Interviewer: The target is a PilZ domain-containing protein from Nitrospirota: MGFKRKHSRMDVGRSGQLQRGSLSASCTVLDVSESGMRIESRMFVKTGDSLQLTIDLGRGQALSCTIQPAHVRSPRFGAKITAITVENQERLTQILDERIQRQFSSR

The starting nanobody, numbered sequentially along its chain, is: QLQLVESGGGLVQAGGSMRLSCAASGFPVFYGMGWHRQAPGKQRELVAKIGRRSTDDDDSVKGRFTISRDNTKNTVYLQMNSLKVEDTAVYYCAALVLRGYDIYTYWGQGTQVTVSS

In silico complex, binder last:
Amino acid sequence: MGFKRKHSRMDVGRSGQLQRGSLSASCTVLDVSESGMRIESRMFVKTGDSLQLTIDLGRGQALSCTIQPAHVRSPRFGAKITAITVENQERLTQILDERIQRQFSSR
Amino acid sequence: QLQLVESGGGLVQAGGSMRLSCAASGFPVFYGMGWHRQAPGKQRELVAKIGRRSTDDDDSVKGRFTISRDNTKNTVYLQMNSLKVEDTAVYYCAALVLRGYDIYTYWGQGTQVTVSS
Repeated sequence: MGFKRKHSRMDVGRSGQLQRGSLSASCTVLDVSESGMRIESRMFVKTGDSLQLTIDLGRGQALSCTIQPAHVRSPRFGAKITAITVENQERLTQILDERIQRQFSSR
Repeated sequence: QLQLVESGGGLVQAGGSMRLSCAASGFPVFYGMGWHRQAPGKQRELVAKIGRRSTDDDDSVKGRFTISRDNTKNTVYLQMNSLKVEDTAVYYCAALVLRGYDIYTYWGQGTQVTVSS
């Protein structure tokens, strides 16, 4: 039985847009997980806000979800996903799988 | 805490088949798994990998090796067919775990596969 660990960040560096009512701002999605993400934006946010996030996936594809900031340290914040369609959840899962699988591509 | 237990290695004649198993414990579901091998004097190389949502995914070694997963047992398998002497190596199971935003790679201790002519 063996154990050896390599620690890497789950970073994606994708462009996106945040919307709260009529306010809209660009953002960068720094990291993602199954249920959340860390975001950098000029939009001032507070914990408990409800924001619409659209992540640019390229080739005219986008991922949309509703998020709620949980940890704010401007200009960055961590957020949890509070609503996402099945289709967009699949897109998120694909991004995660692709990023995680790159850990094995060290030739 | 995650533990990986490899089994199934040993001595096999060239042209034969062998199945390796890697059982994971400490988490209910893998996020990704792979098999690597390291022959004496060579660098460790990826042999096969499988994603979190797949029970059958990327193969390598010219279609002779197939990876599969049984999520009910948290176990992945490496089916090795048409074995050649050059497949002789220590085979390592690896598991990928996402904790928050950090990716951890856990390795087994390895199991020796020896292919004799």

Designer: Every structure and outcome here comes from computational prediction, not from an assay.

Interviewer: Does the binder's A94I/Y101T/Y104L variant gain or lose affinity?

Designer: It is predicted to lose affinity. In the starting binder's CDR3, A94 rests against target F104 and Y104 against target H7. Binder Y101 lies against target D31, V32, S33, G36, M37 and R38, hydrogen bonding to the backbone of M37. Threonine probably cannot fill that site, but the variant has no reliable pose, and the loss cannot be assigned to one change.

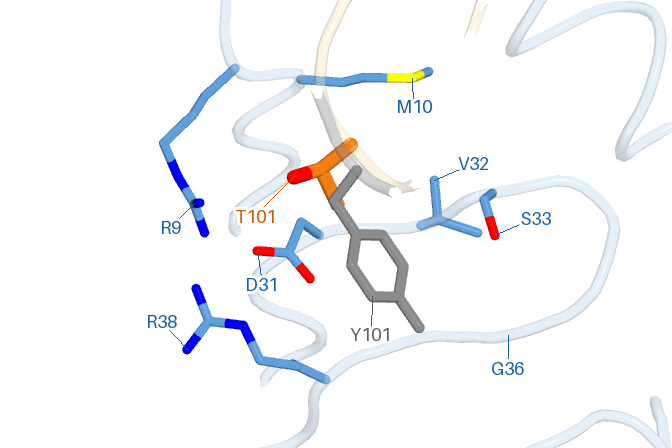
Binder Y101T near target D31, V32, S33 and R38, with the old side chain gray, the new one orange and target residues blue. Each close-up shows one of several predicted models, with close polar atoms joined by dashes; the description keeps to bonds found in a majority of the models.

Interviewer: Estimate whether F30Y/R53Y/T105E improves, impairs or maintains binding.

Designer: It is expected to improve binding, and becomes the parent sequence. R53Y trades a salt bridge with target E90 for packing and a backbone hydrogen bond with target D97, keeping contact with T93. Binder T105 only grazes the target, whereas E105 forms a salt bridge with target K6 and hydrogen bonds with K4 and S105. An acid plausibly suits the target's basic N-terminal stretch, though no change is isolated. Neither residue at binder position 30 makes steady contact.

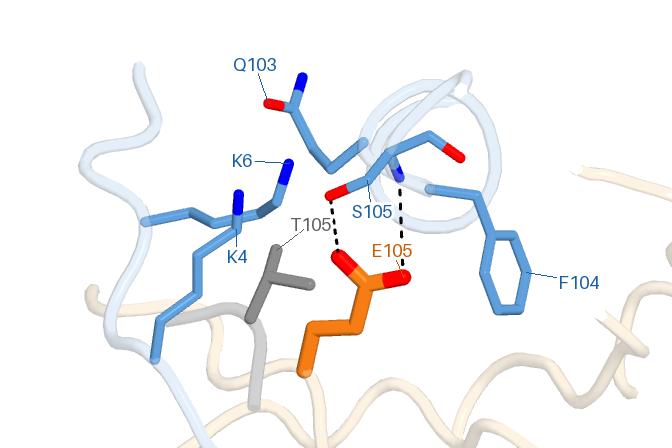
Binder T105E with target K4, K6 and S105.

Interviewer: Does L96A in the binder improve recognition of the target?

Designer: No, predicted recognition worsens sharply. Binder L96 sits against I100, Q101, Q103 and F104 on a target helix, and with alanine the binder cannot be placed confidently. Leucine likely supplies hydrophobic bulk that a methyl group cannot replace.

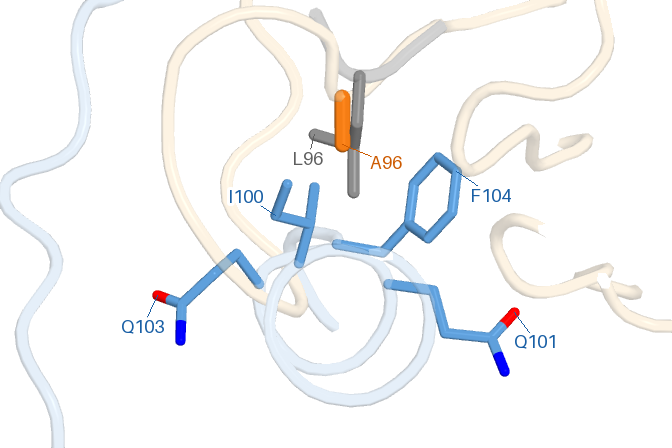
Binder L96A laid onto the parent's pose, with target I100, Q101, Q103 and F104.

Interviewer: Does Y31I/L98I bind more tightly or more loosely than the parent sequence?

Designer: More loosely, by prediction. Binder Y31 hydrogen bonds to target E34 and touches target L96, D97 and I100, while isoleucine only brushes I100. L98I keeps target L96 and I100 but loses S33. Either the missing phenol ring or the altered branching could be responsible.

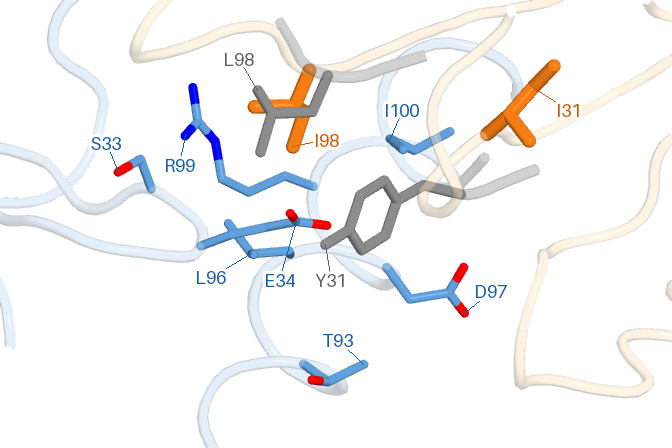
Binder Y31I/L98I with target S33, E34, L96, D97 and I100.

Interviewer: Is binding gained or reduced with V29K?

Designer: Gained, in the prediction, so K29 is carried forward. In CDR1, valine lies against target E34, which lysine hardly touches. Binder Y30 picks up target L96, while binder Y31 releases target E34 and L96. A positive charge near E34 may help, but no salt bridge appears, and the contacts don't clearly explain the gain.

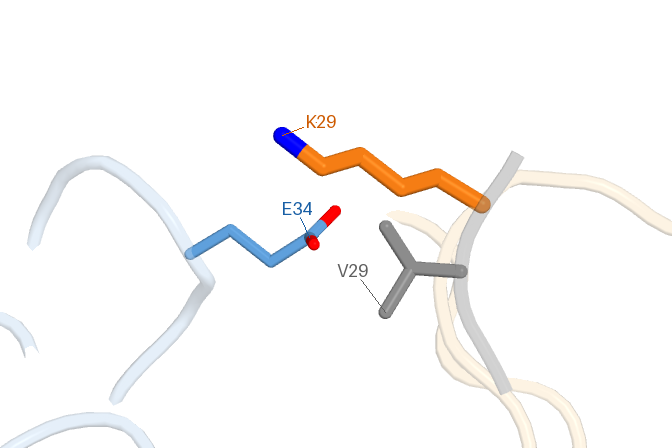
Binder V29K beside target E34.

Interviewer: Tell me whether the Y101M variant gains or loses affinity.

Designer: It loses a great deal of predicted affinity. Methionine keeps target D31, V32 and M37, but gives up S33, G36, R38 and the hydrogen bond to the M37 backbone. A thin, flexible chain seems a poor substitute for a broad ring against these strands.

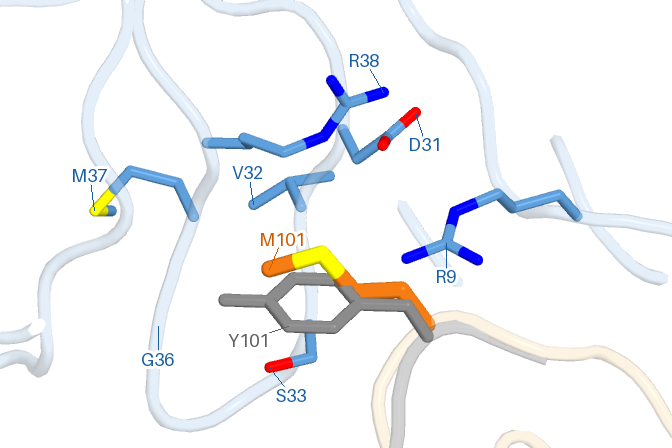
Binder Y101M with target D31, V32, S33, G36, M37 and R38.

Interviewer: Would G32L/K49Y improve, impair or maintain binding?

Designer: It is expected to impair binding severely. Binder G32 scarcely meets the target, whereas leucine reaches target D97, I100, Q101 and F104. Tyrosine at binder position 49 touches target Q101 and F104, as lysine does. However, the backbone of binder S54 loses its hydrogen bond to target D97, so the added bulk may disturb how the helix sits.

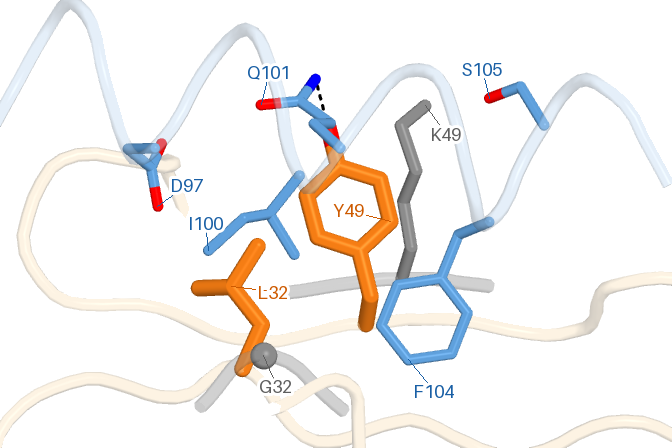
Binder G32L/K49Y with target D97, I100, Q101 and F104.

Interviewer: Does Y30H/L96A/Y101F confer better recognition?

Designer: No, modelled recognition is far worse, and no dependable pose emerges. In the parent sequence, Y30 contacts target E34, L96 and D97, binder L96 meets the helix, and Y101 bonds to the target M37 backbone. L96A is very damaging alone, so this says little about the other changes.

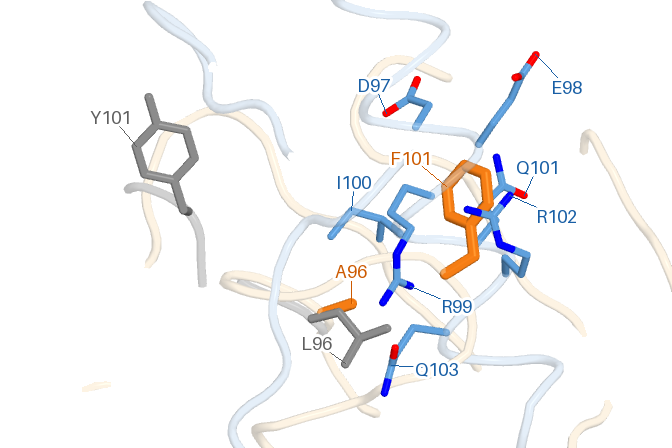
Binder L96A/Y101F laid onto the parent's pose, with target residues D97 through Q103.

Interviewer: Is binding tighter or looser with Y53H?

Designer: Looser, the prediction says. Histidine keeps this CDR2 position's packing against target T93 and its backbone hydrogen bond to target D97, but neighboring binder S54 loses its own bond to D97. The smaller ring may support the loop less well, although its own contacts don't explain the loss.

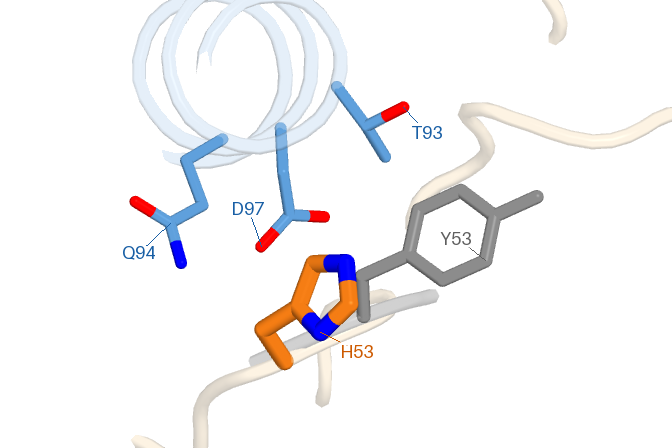
Binder Y53H, with the old binder laid onto the new pose, near target T93, Q94 and D97.

Interviewer: Is binding gained or reduced with G32M?

Designer: Predicted binding is reduced. Methionine reaches target Q101 and F104, where glycine makes almost no contact, yet the bond between binder S54 and target D97 disappears again. Together with the variant containing G32L, this suggests that the position needs glycine's small size or backbone freedom.

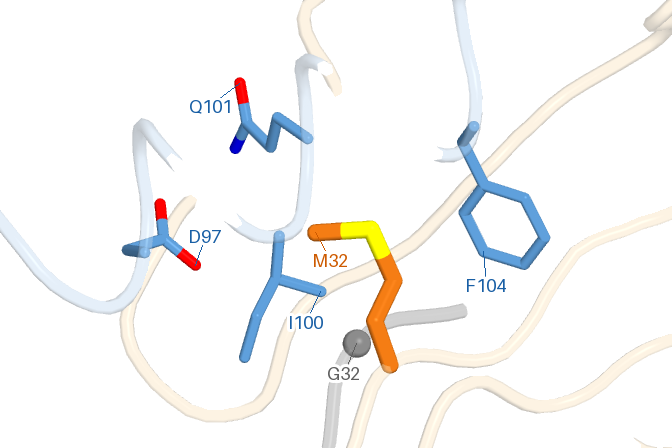
Binder G32M with target D97, I100, Q101 and F104.

Interviewer: Does L96Y/Y101S/I103Q gain or lose affinity?

Designer: It is predicted to lose affinity heavily, with no trustworthy pose. In the parent sequence, I103 pairs its backbone with target S8 and nestles among target R9, M10, R99 and I100. The variant makes that side chain polar, removes the ring of binder Y101 and enlarges binder L96 beside the helix. Any of these could contribute.

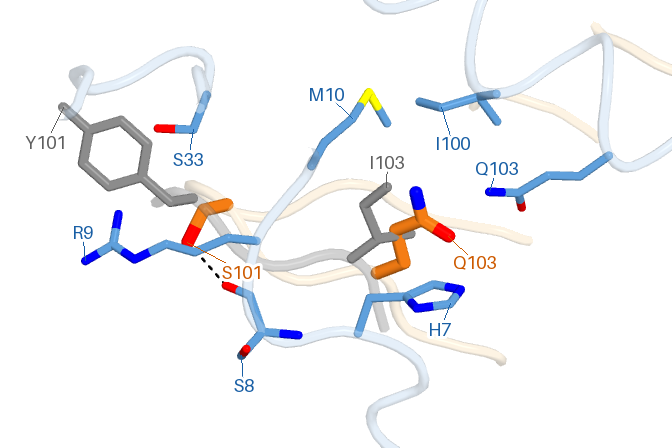
Binder Y101S/I103Q with target S8, R9, M10, S33 and I100.

Interviewer: Estimate the effect of K49W on binding.

Designer: It is expected to impair binding greatly. Tryptophan touches target Q101 and F104 just as lysine does, but binder S54 loses its bond to target D97, and binder R99 approaches the like-charged target K4. New contacts with target Q94 and H7 evidently don't compensate. Both variants with an aromatic residue here fare badly, suggesting that a slender, flexible side chain fits better.

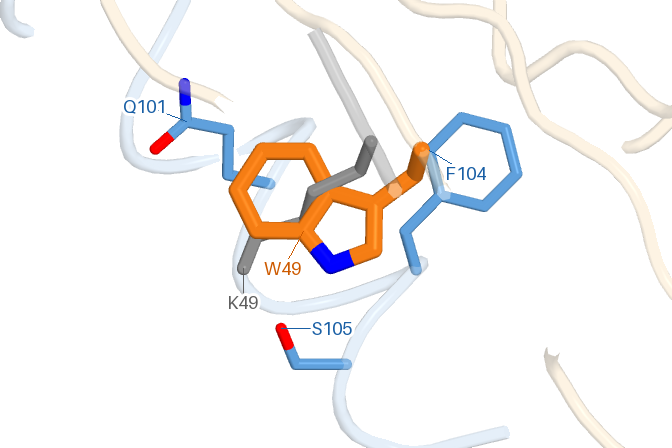
Binder K49W with target Q101, F104 and S105.

Interviewer: Does E105V/Y106R improve recognition?

Designer: No, computed recognition falls steeply and the pose shifts. Binder E105 packs and pairs its backbone with target K6, whereas valine does so with target F3. Binder Y106 skims target K4, and arginine finds no steady partner. Removing an acid and adding a base probably suits this positively charged segment poorly, but the effects cannot be separated.

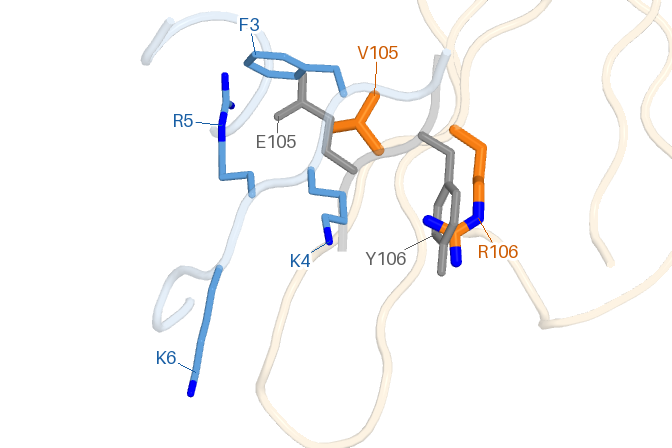
Binder E105V/Y106R with target F3, K4, R5 and K6.

Interviewer: Does Y101F/D102E bind more tightly or more loosely than the parent sequence?

Designer: More tightly, as modelled, and both changes are carried forward. Binder F101 covers the same target patch as tyrosine, losing the hydrogen bonds to target M10 and M37 while its backbone gains one to target R99. Binder E102 keeps aspartate's hydrogen bond to target H7 without the packing. The ring seems enough to occupy its site, but these contacts don't account for the improvement.

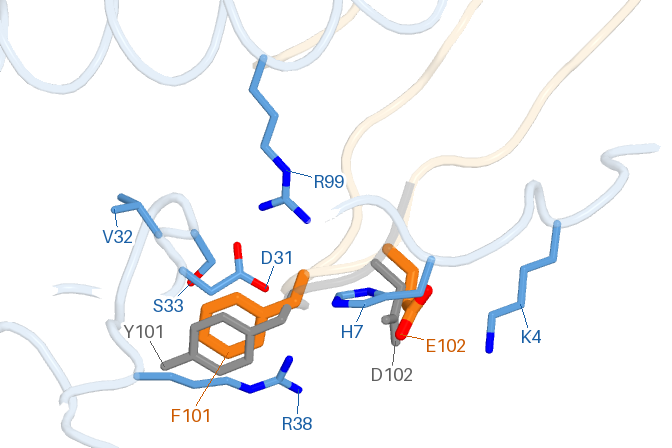
Binder Y101F/D102E with target H7, D31, V32, S33, R38 and R99.

Interviewer: Is binding gained or reduced with Y104I/Y106L?

Designer: Greatly reduced, according to the prediction. Binder position 104 moves from target F3 to H7, and position 106 from target M1 to F3 and R5. The pose shifts, and binder Y30 loses target E34, Q89 and T93, although binder K29 and Y31 engage E34. One or both tyrosines may help align CDR3 with the target's N-terminus.

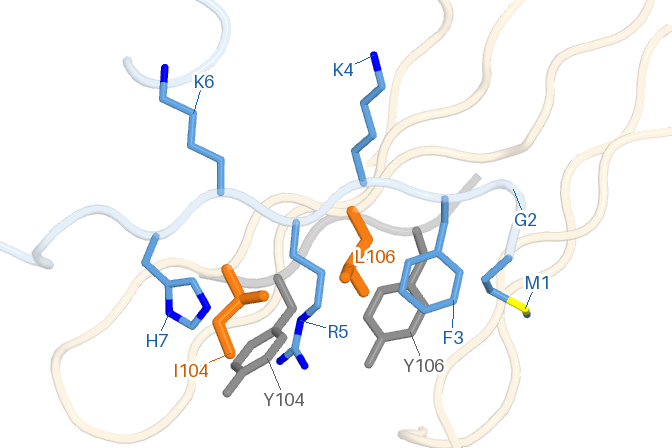
Binder Y104I/Y106L with target residues M1 through H7.

Interviewer: Tell me whether G34L gains or loses affinity.

Designer: It loses much of its predicted affinity. Binder G34 lies just within reach of target F104, and with leucine no convincing pose is found. A side chain here probably takes up room needed by that ring or by the binder's own fold.

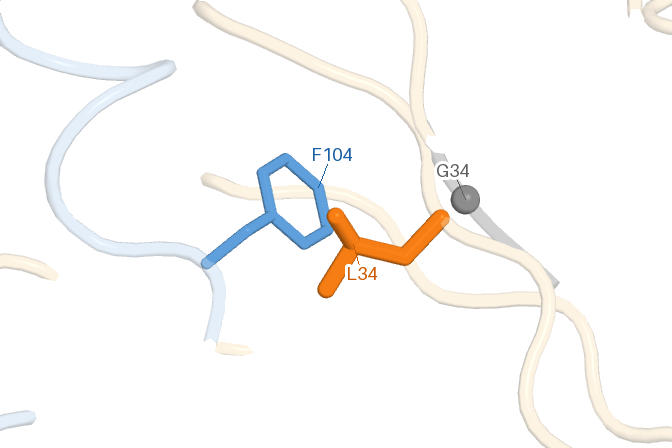
Binder G34L laid onto the parent's pose, beside target F104.

Interviewer: Would L98V improve, impair or maintain binding?

Designer: It is expected to impair binding strongly. Binder L98 spans target L96 and I100, while valine reaches only I100, and binder E102 loses its hydrogen bond to target H7. Leucine's length and shape appear to suit this hydrophobic face of the helix, which also fits the loss in the variant containing L98I.

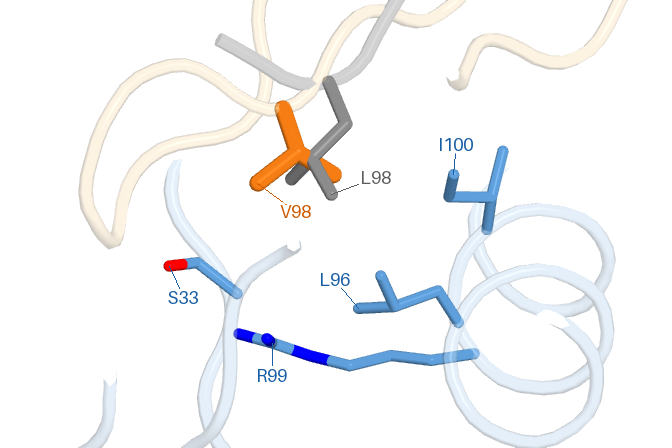
Binder L98V with target S33, L96, R99 and I100.

Interviewer: Does Y30H on its own confer improved recognition?

Designer: No, predicted recognition worsens. Histidine still rests against target T93 and L96, but lacks tyrosine's contact with target E34 and its hydrogen bonds to Q89 and T93. The longer, hydroxyl-tipped side chain likely reaches polar partners that histidine cannot.

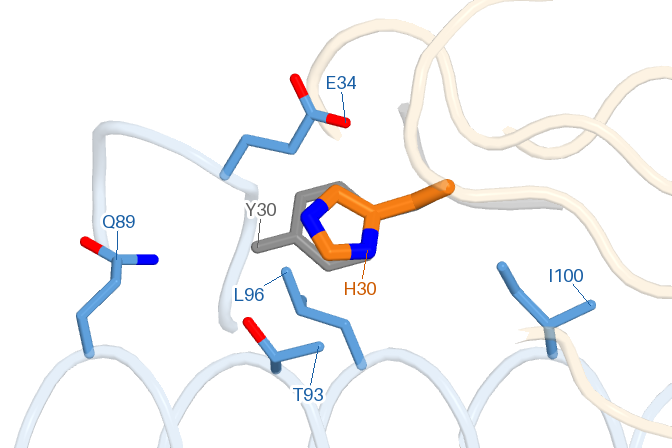
Binder Y30H with target E34, Q89, T93 and L96.

Interviewer: Does F101Y bind more tightly or more loosely than the parent sequence?

Designer: More tightly, by prediction, and the change is kept. The ring's packing and the backbone bond to target R99 persist, and the hydrogen bond to the target M37 backbone returns. The restored hydroxyl probably explains the gain, even as binder E102 loses its bond to target H7. This also points to D102E as the helpful part of Y101F/D102E.

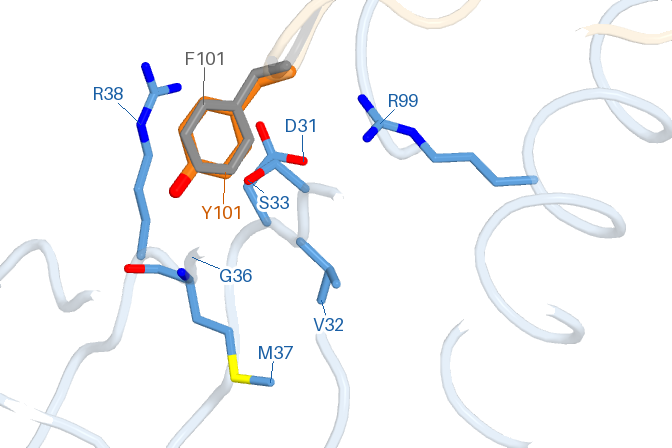
Binder F101Y with target D31, V32, S33, G36, M37, R38 and R99.

Interviewer: Which design ranks best overall?

Designer: The one carrying V29K/F30Y/R53Y/D102E/T105E. It is predicted to bind far better than the start, with moderate confidence in the modelled interface. Its sequence is: QLQLVESGGGLVQAGGSMRLSCAASGFPKYYGMGWHRQAPGKQRELVAKIGRYSTDDDDSVKGRFTISRDNTKNTVYLQMNSLKVEDTAVYYCAALVLRGYEIYEYWGQGTQVTVSS

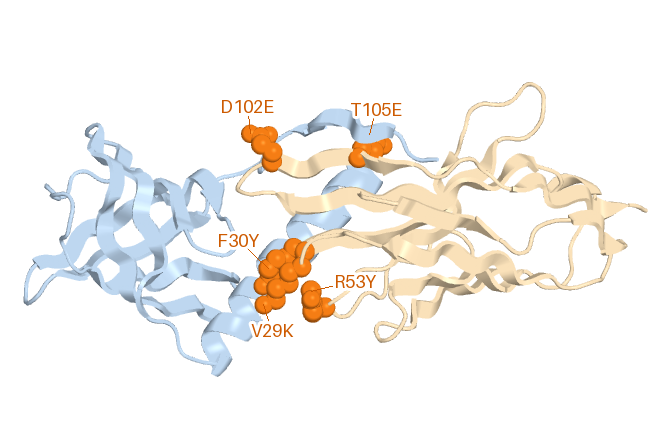
The whole final complex, with the target pale blue, the binder pale orange and side chains that differ from the start as orange spheres.

Interviewer: What does this target want from a binder?

Designer: The predictions favor tyrosine at binder position 101, with its ring against the target patch from D31 to R38 and its hydroxyl available to the M37 backbone. They favor leucines at binder positions 96 and 98 against the target helix. Binder I103 lies on that helix too, and framework H36 and L46 meet target F104, though their individual contributions are untested.

Around that core, they favor binder Y30 and Y53 near target T93, and a flexible K49 near target Q101 and F104. Binder K29 and E102 are preferred without a clear explanation from contacts. With support only from combined changes, the predictions also favor binder E105, flanked by tyrosines, facing the target's basic N-terminus, where it ends up in a salt bridge with R5.

They disfavor shortening either leucine, removing the ring at binder position 101, placing an aromatic residue at 49, or adding bulk at binder G32 and G34, where empty space may be part of the fit.